Designing a nanobody against a glutaredoxin domain-containing protein

The target, a glutaredoxin domain-containing protein or one domain of it: MELTVYSASWCRDCREAKRFLAKHNIPFTEIDIEETPGAAEEVLENVGKRAIPQFVLDGKWIQPYRPGRGFLHDEMAALFGVSNS

The starting nanobody (VHH): EVQLVESGGGLVKPGGSLRLSCAASGFIFERDAMAWFRQAPGKEREFVSKILIGYPPRYADSVKGRFTISRDNAKNSLYLQMNSLRAEDTAVYYCARFETEGHLFDIIWGQGTLVTVSS

The two are predicted to dock like this:
Amino acid sequence: MELTVYSASWCRDCREAKRFLAKHNIPFTEIDIEETPGAAEEVLENVGKRAIPQFVLDGKWIQPYRPGRGFLHDEMAALFGVSNS
Amino acid sequence: EVQLVESGGGLVKPGGSLRLSCAASGFIFERDAMAWFRQAPGKEREFVSKILIGYPPRYADSVKGRFTISRDNAKNSLYLQMNSLRAEDTAVYYCARFETEGHLFDIIWGQGTLVTVSS
């Protein structure tokens, strides 16, 4: 399992996503879109918009939040096979 | 429409210093990070430094201890103090602003200012 997280420090739901991953001991590589040349373009090309956070799990792009709802705790728990207890 | 204009580039000898400025044509929100990138001839653009109000400044390893980023929100301006310059610092330097709205972001680039470090 290889997980990459596209994020930025200003992003509340990026912090929520990282907190969720840390809580469940899910390892990840972080790409800060403000510090990695080309990262913003990768997000646009693969997602269709410049939006964060984004998960890339084994090469598959997943949007772990929904506008208005924030980070999708239950959906991500199901995805990674963990419990939100 | 916000635009960024870099200035302060020029020719400087190794070991010298140079101060870059980036003037924004409009208001810059404190939550928007501002950054310097550079691109040497034949190379990919690379990160130099970033400043976000409320956070420690960030620097690429190659410039730590030599470059200092600063920001003056009253003047809508970003600065890069470059000391102990080396030939490898020769590049076009770009100012960038990261505009944000909720989960969305955009990047506003300046046109660049050339820094040449040569004997």

The site consists mostly of target loops. It includes an acidic patch (Asp32, Glu34, Glu35), nonpolar surface from Trp10, Ile33, Pro37 and Ala40, and a loop running from Lys49 to Pro53, along with Asp13 and Tyr65. The binder's CDR2 faces the acidic patch, its framework residues Phe37 and Phe47 rest on target Pro37 and Glu35 respectively, and CDR3 covers much of the rest. Numbering is sequential along each chain and follows no antibody scheme.

All structures here are computational predictions, and every outcome comes from evaluating the modelled interface rather than from measurement. Each candidate is made from, and compared with, the incumbent, the best design so far.

Q: What does L52R, in CDR2, do to the starting design?

A: The candidate is expected to be a stronger binder and becomes the incumbent. Leu52 only grazes target Ser9 and Trp10, whereas arginine lies against Trp10 and forms a salt bridge with target Glu34. A long side chain ending in a flat, positive group plausibly suits a spot flanked by an aromatic ring and an acid.

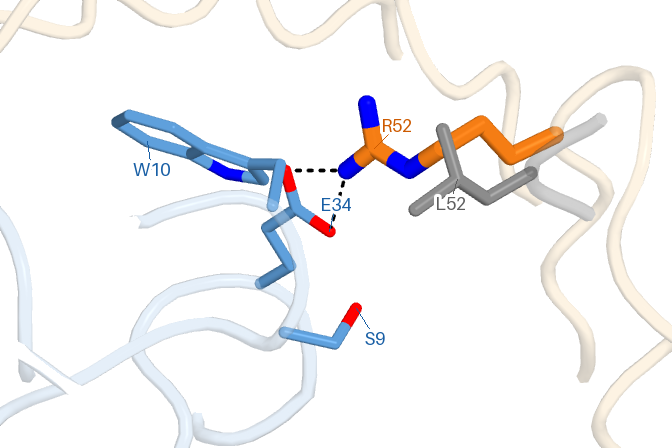
L52R beside target Ser9, Trp10 and Glu34, with the old side chain in gray, the new one in orange and target residues in blue. Here and below, any dashes link polar atoms that lie close in one sampled model; some don't hold up in repeat predictions, and the text doesn't count them.

Q: How does R58N/D106Y fare?

A: Predicted affinity is far lower, and the incumbent stays. Binder Arg58 pairs with target Glu35, and binder Asp106 with target Arg50. Asn58 hardly reaches its partner, and Tyr106 finds no lasting contact. Losing both salt bridges probably explains the drop, though their shares cannot be separated.

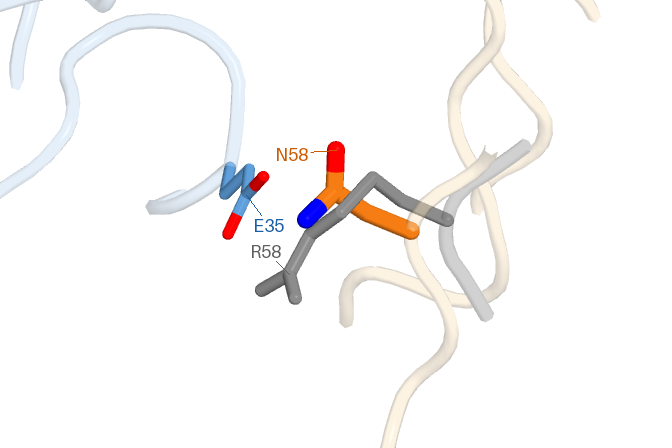
R58N with target Glu35.

Q: What follows from the CDR3 mutations F98H/H103Y?

A: They are expected to reduce affinity sharply and are dropped. His98 stays against target Glu34 and adds a hydrogen bond to its backbone. Tyr103 keeps histidine's hydrogen bonds to target Asp13 and the Ile52 backbone, but trades packing against Ile52 for Pro67. Binder Ile107 also leaves target Ala40. The larger ring at 103 may unseat the loop, but neither mutation is tested alone.

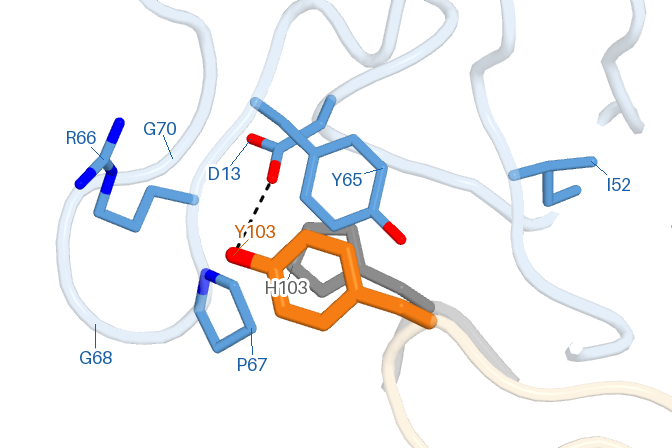
H103Y among target residues including Asp13, Ile52, Tyr65 and Pro67.

Q: F105L exchanges one hydrophobic side chain for another. With what effect?

A: The mutation is predicted to be deleterious, so Phe105 stays. Phenylalanine nestles among target Trp10, Ile33, Ala40, Arg50, Ala51 and Ile52. Leucine preserves the backbone hydrogen bond to Arg50 but lies against only Trp10, Ile33 and Glu34. The salt bridge from binder Lys50 to target Asp32 disappears too. Leucine seems too small to fill this largely nonpolar hollow.

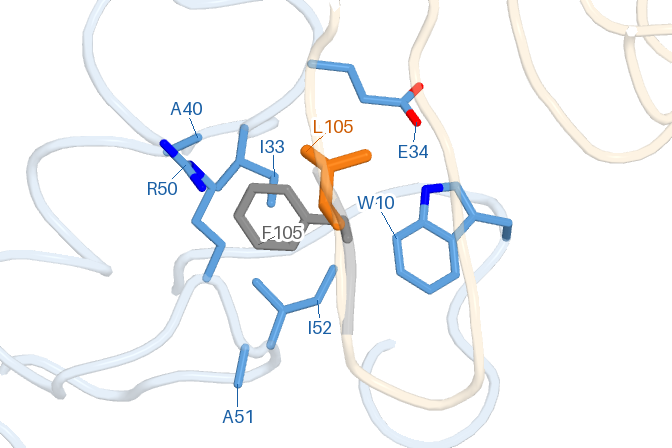
F105L with target Trp10, Ile33, Glu34, Ala40 and Arg50 through Ile52.

Q: What happens with G102R, in CDR3?

A: This candidate is expected to be a weaker binder and is set aside. Glycine and arginine alike merely brush target Trp10, so the contacts do not explain the result. The loop may need glycine's backbone freedom.

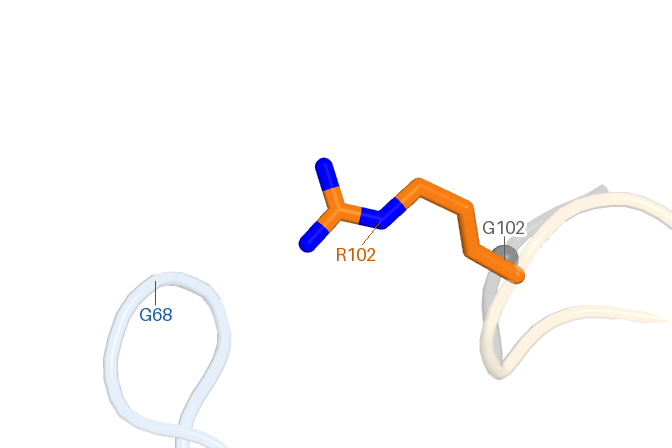
G102R with target Gly68.

Q: How does F98H/D106Q compare with the incumbent?

A: The pair is predicted to be neutral and is not adopted. His98 again adds a hydrogen bond to the backbone of target Glu34. Gln106 replaces the salt bridge to target Arg50 with a hydrogen bond and packing. A neutral polar partner may therefore suffice for Arg50, unless the two mutations offset each other.

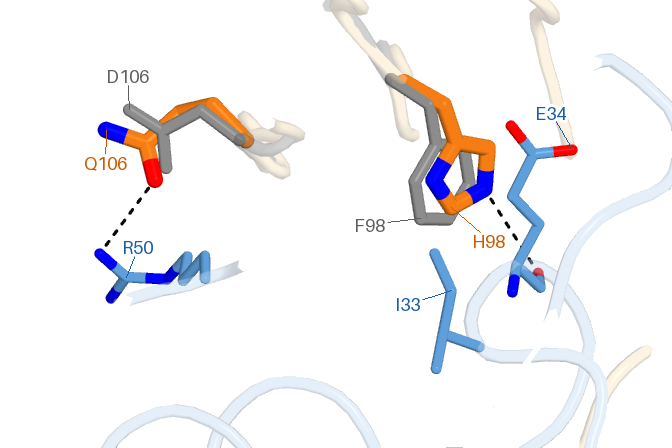
F98H/D106Q alongside target Ile33, Glu34 and Arg50.

Q: A33S/T100S puts serines in CDR1 and CDR3. What results?

A: Predicted affinity is higher, and both mutations are carried forward. Binder Ala33 scarcely meets target Glu34, while the serine hydroxyl forms a hydrogen bond with it. Ser100 touches target Trp10 as threonine does. Elsewhere, binder Tyr55 gains contact with target Ser9, and binder Arg52 loses its salt bridge to Glu34. The new hydrogen bond is a plausible source of the gain, but T100S may contribute.

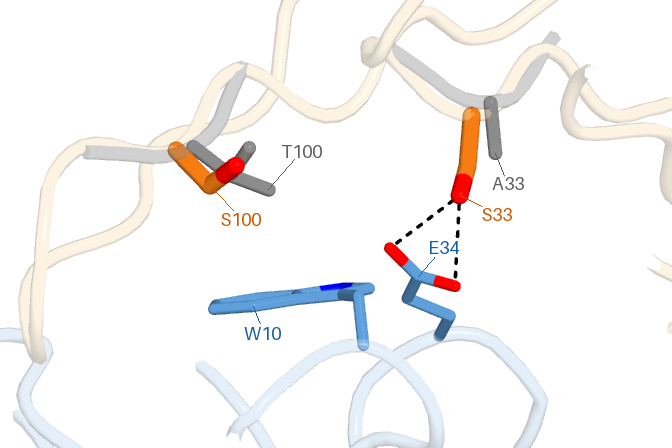
A33S/T100S with target Trp10 and Glu34.

Q: What does I107V do to this new incumbent?

A: Predicted affinity is about the same, and Ile107 is retained. The shorter valine nearly loses touch with target Ala40, while binder Arg45 comes to rest on target Pro37. Either the Ala40 contact is worth little or the new one compensates.

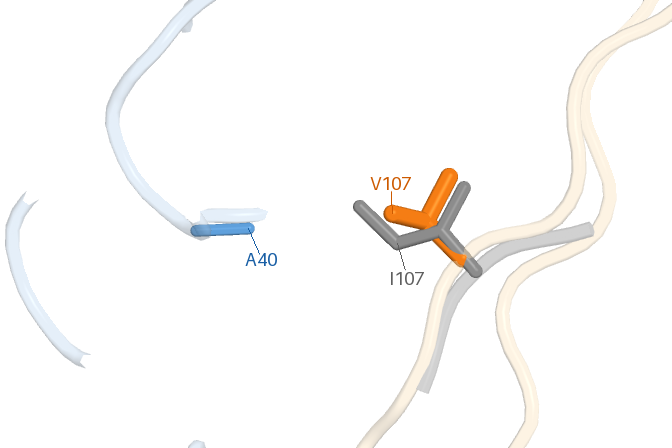
I107V next to target Ala40.

Q: Where does Y55G/F98H leave the design?

A: It is expected to be a weaker binder, so the incumbent holds. Glycine removes the CDR2 ring that lies against target Ser9 and Trp10, and His98 makes its usual bond to the target Glu34 backbone. The salt bridge from binder Arg52 to Glu34 returns without rescuing the candidate. Since F98H also appears in a neutral pair, the missing ring is the likelier cause.

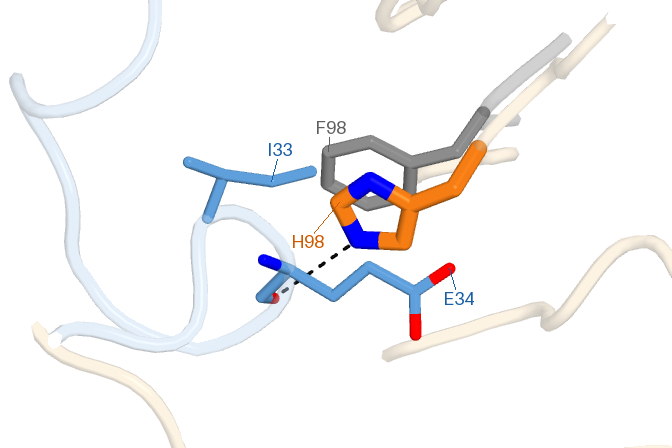
F98H with target Ile33 and Glu34.

Q: What is the effect of S100R/H103Y?

A: The combination is predicted to be deleterious and is discarded. Arg100 keeps serine's contact with target Trp10. Tyr103 again packs against target Pro67 in place of Ile52, and binder Tyr55 leaves target Ser9. The recurring shift casts suspicion on tyrosine at 103, without isolating it.

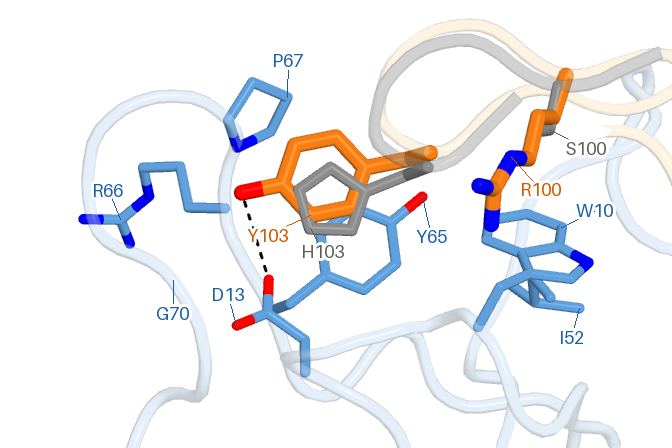
S100R/H103Y with target residues including Trp10, Asp13, Ile52, Tyr65 and Pro67.

Q: How does the design respond to K50H/R58N, both in CDR2?

A: Predicted affinity is much lower, and neither mutation is kept. Binder Lys50 forms salt bridges with target Asp32, Glu34 and Glu35, and binder Arg58 also pairs with Glu35. His50 and Asn58 form hydrogen bonds to Glu35, but all those salt bridges vanish. Clustered carboxylates apparently need positive charge opposite them, which these largely neutral side chains do not supply.

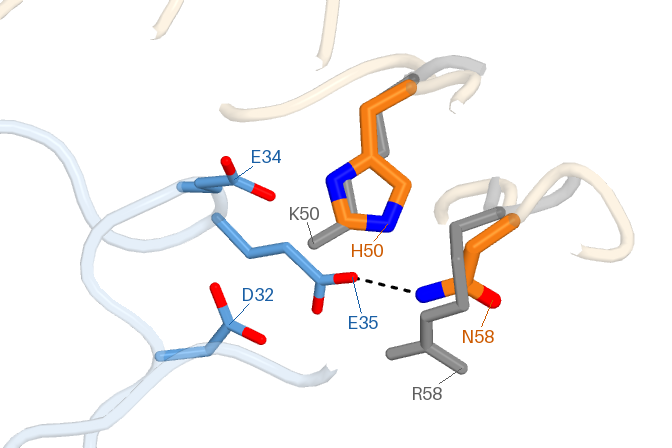
K50H/R58N with target Asp32, Glu34 and Glu35.

Q: What comes of F98L/H103S?

A: This pair is expected to reduce affinity greatly and is rejected. Leu98 still rests on target Glu34. Ser103 keeps the backbone bond to target Ile52 and gains a hydrogen bond to target Tyr65, but gives up histidine's bond to target Asp13 and its packing against Asp13 and Ile52. Serine is probably too short to span these residues, although losing the ring at 98 may also matter.

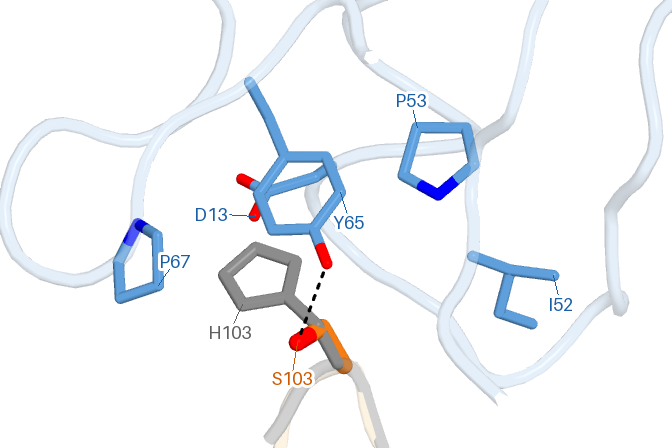
H103S amid target Asp13, Ile52, Pro53, Tyr65 and Pro67.

Q: Y55F removes a hydroxyl from CDR2. What is the outcome?

A: The mutation is predicted to be neutral, and tyrosine stays. Phenylalanine holds the contact with target Ser9 but not that with Trp10. Neither the hydroxyl nor this particular Trp10 contact appears to count for much.

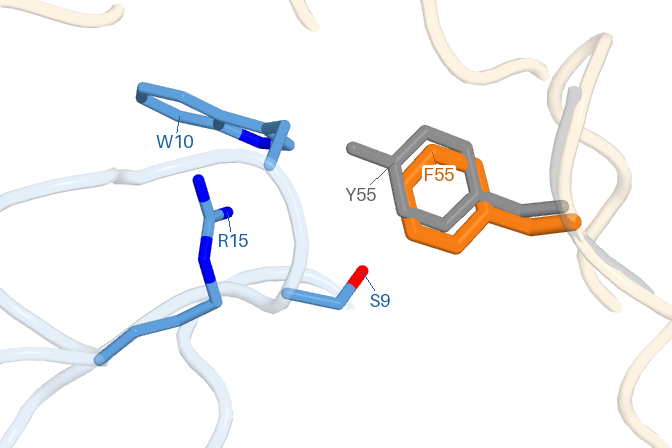
Y55F with target Ser9, Trp10 and Arg15.

Q: How does S33A/S100R turn out?

A: Predicted affinity is essentially unchanged, leaving the incumbent in place. Binder Ala33 loses the hydrogen bond to target Glu34, but binder Arg52 regains its salt bridge there, which suggests that they can substitute for each other. Arg100 remains against target Trp10. Its apparent tolerance here points further toward H103Y as the liability in S100R/H103Y.

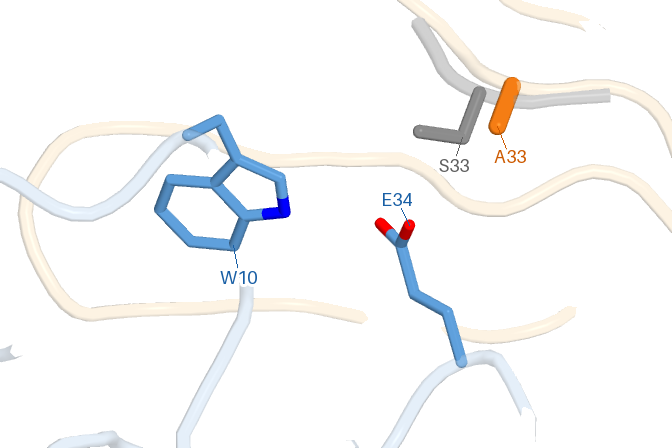
S33A with target Trp10 and Glu34.

Q: What does R52I do?

A: The candidate is expected to be a far weaker binder, so Arg52 stays. Arginine lies against target Trp10, whereas isoleucine only skims target Ser9 and Glu34, and binder Tyr55 loses Ser9 as well. Arg52 has no Glu34 salt bridge in this incumbent, so its value probably lies in reaching Trp10, perhaps helped by its charge near the acidic patch.

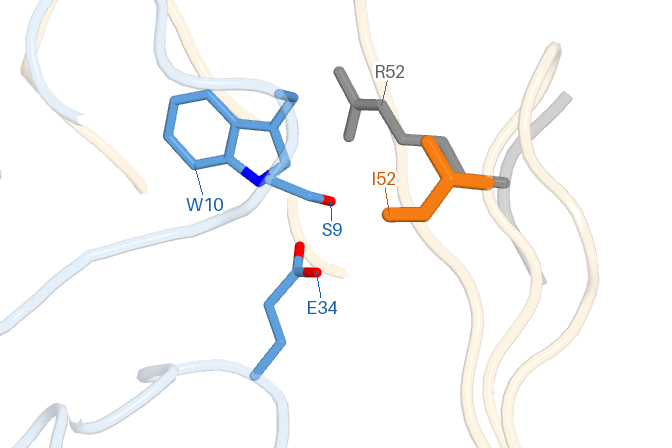
R52I with target Ser9, Trp10 and Glu34.

Q: E99S/S100W changes neighbors in CDR3. How does it fare?

A: It is expected to enhance affinity, and the candidate becomes the incumbent. Neither glutamate nor serine at binder position 99 holds a target contact. Trp100 meets target Trp10 as serine does, but has a broad aromatic surface to offer. Binder Phe98 gains target Ile33, while Tyr55 leaves target Ser9. Better nonpolar packing could explain the gain, as could removing a negative charge from a binder facing an acidic site.

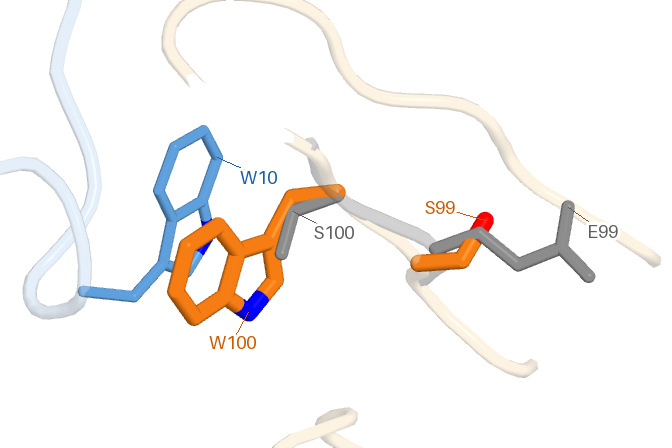
E99S/S100W with target Trp10.

Q: What follows when R52K/G102S is made on that design?

A: The pair is predicted to be strongly deleterious and is not kept. Lys52 still touches target Trp10, but Ser102 loses glycine's glancing contact, and binder Phe105 comes away from Trp10. New contacts from binder Tyr55 to Trp10 and from binder Trp100 to target Ile52 do not compensate. Arginine's flat end, glycine's flexibility or both may help organize this region.

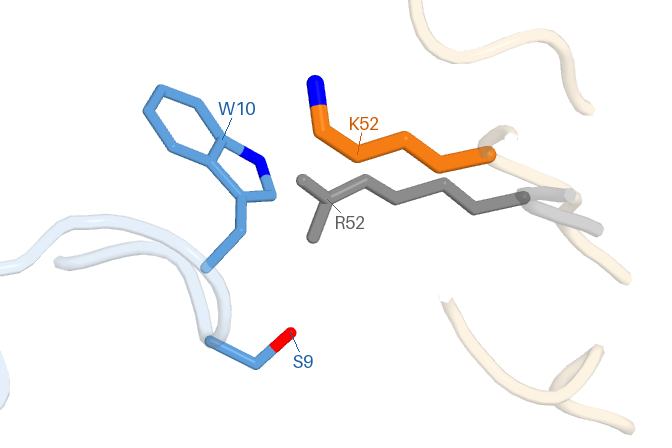
R52K beside target Ser9 and Trp10.

Q: How do the tyrosines of H103Y/D106Y affect the design?

A: Predicted affinity is far lower, and the incumbent stands. Tyr103 keeps the backbone bond to target Ile52 and lies against target Ala51, Tyr65 and Pro67, but lacks histidine's Asp13 hydrogen bond and Ile52 packing. Tyr106 gives up the salt bridge to target Arg50 and replaces it with nothing stable. Both losses plausibly loosen the hold of CDR3.

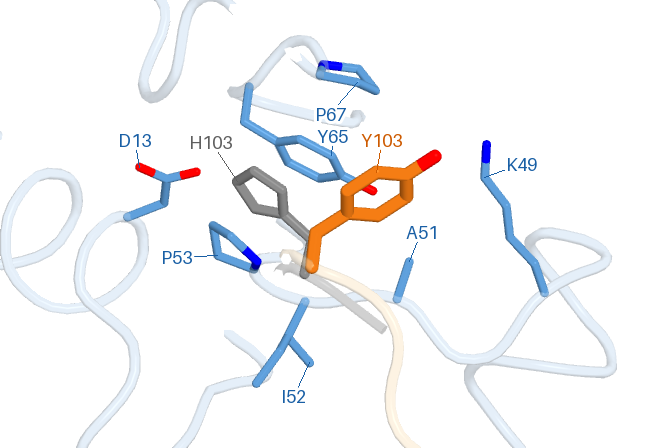
H103Y with target residues including Asp13, Ala51, Ile52, Tyr65 and Pro67.

Q: What is the result of R52Y/R58K?

A: This candidate is expected to be a much weaker binder and is passed over. Like the arginines they replace, Tyr52 rests on target Trp10 and Lys58 forms a salt bridge with target Glu35. Only the contact between binder Ile107 and target Ala40 disappears, which hardly explains so large a drop. Arginine's particular shape or charge distribution may matter at either position.

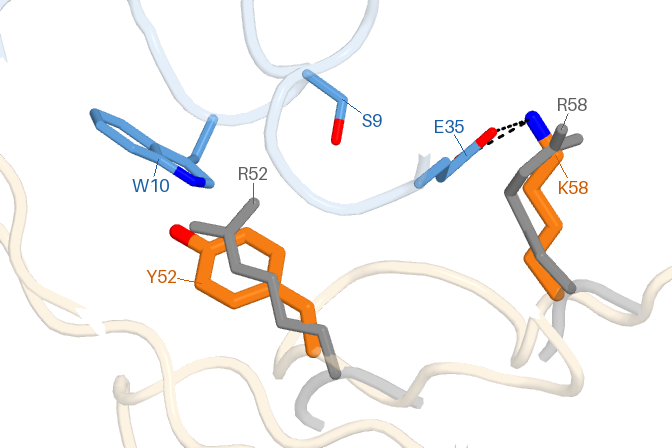
R52Y/R58K with target Ser9, Trp10 and Glu35.

The best design overall carries A33S/L52R/E99S/T100W, with position 100 reached by way of serine. Its interface is confidently modelled, and its predicted affinity is far higher than that of the start.

Its sequence: EVQLVESGGGLVKPGGSLRLSCAASGFIFERDSMAWFRQAPGKEREFVSKIRIGYPPRYADSVKGRFTISRDNAKNSLYLQMNSLRAEDTAVYYCARFSWEGHLFDIIWGQGTLVTVSS

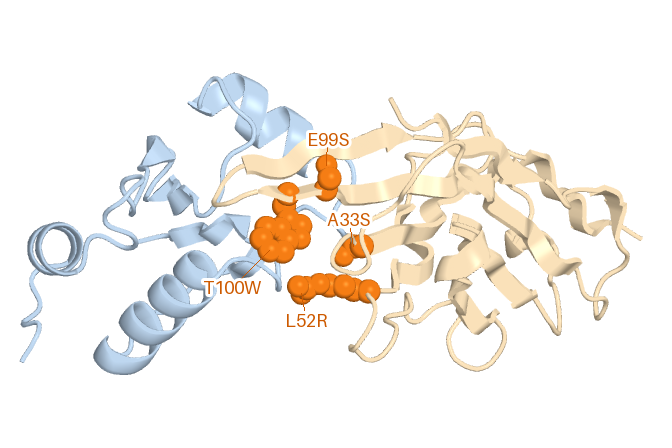
The whole final complex, with the target in pale blue, the binder in pale orange and side chains that differ from the start as orange spheres.

The predictions favor a binder that meets the target's acidic patch with positive charge, through Lys50 and Arg58, and surrounds target Trp10 with large, flat groups. Binder Arg52 and Phe105 have the clearest support, since single mutations test each. Trp100 is favored together with Ser99, and Ser33 offers a hydrogen bond to target Glu34 that may be replaceable. In CDR3, His103 appears to have the size and polarity to span target Asp13, Ile52 and Tyr65, while position 106 seems to need a polar partner for target Arg50, either aspartate or glutamine.

Small trims such as Y55F and I107V are predicted to be neutral. The predictions argue against aliphatic residues at binder position 52, leucine at 105 and arginine in place of Gly102. On the less direct evidence of paired mutations, they also disfavor neutralizing binder positions 50 and 58, removing the ring at 55, replacing His103 with tyrosine or serine, and putting tyrosine at 106.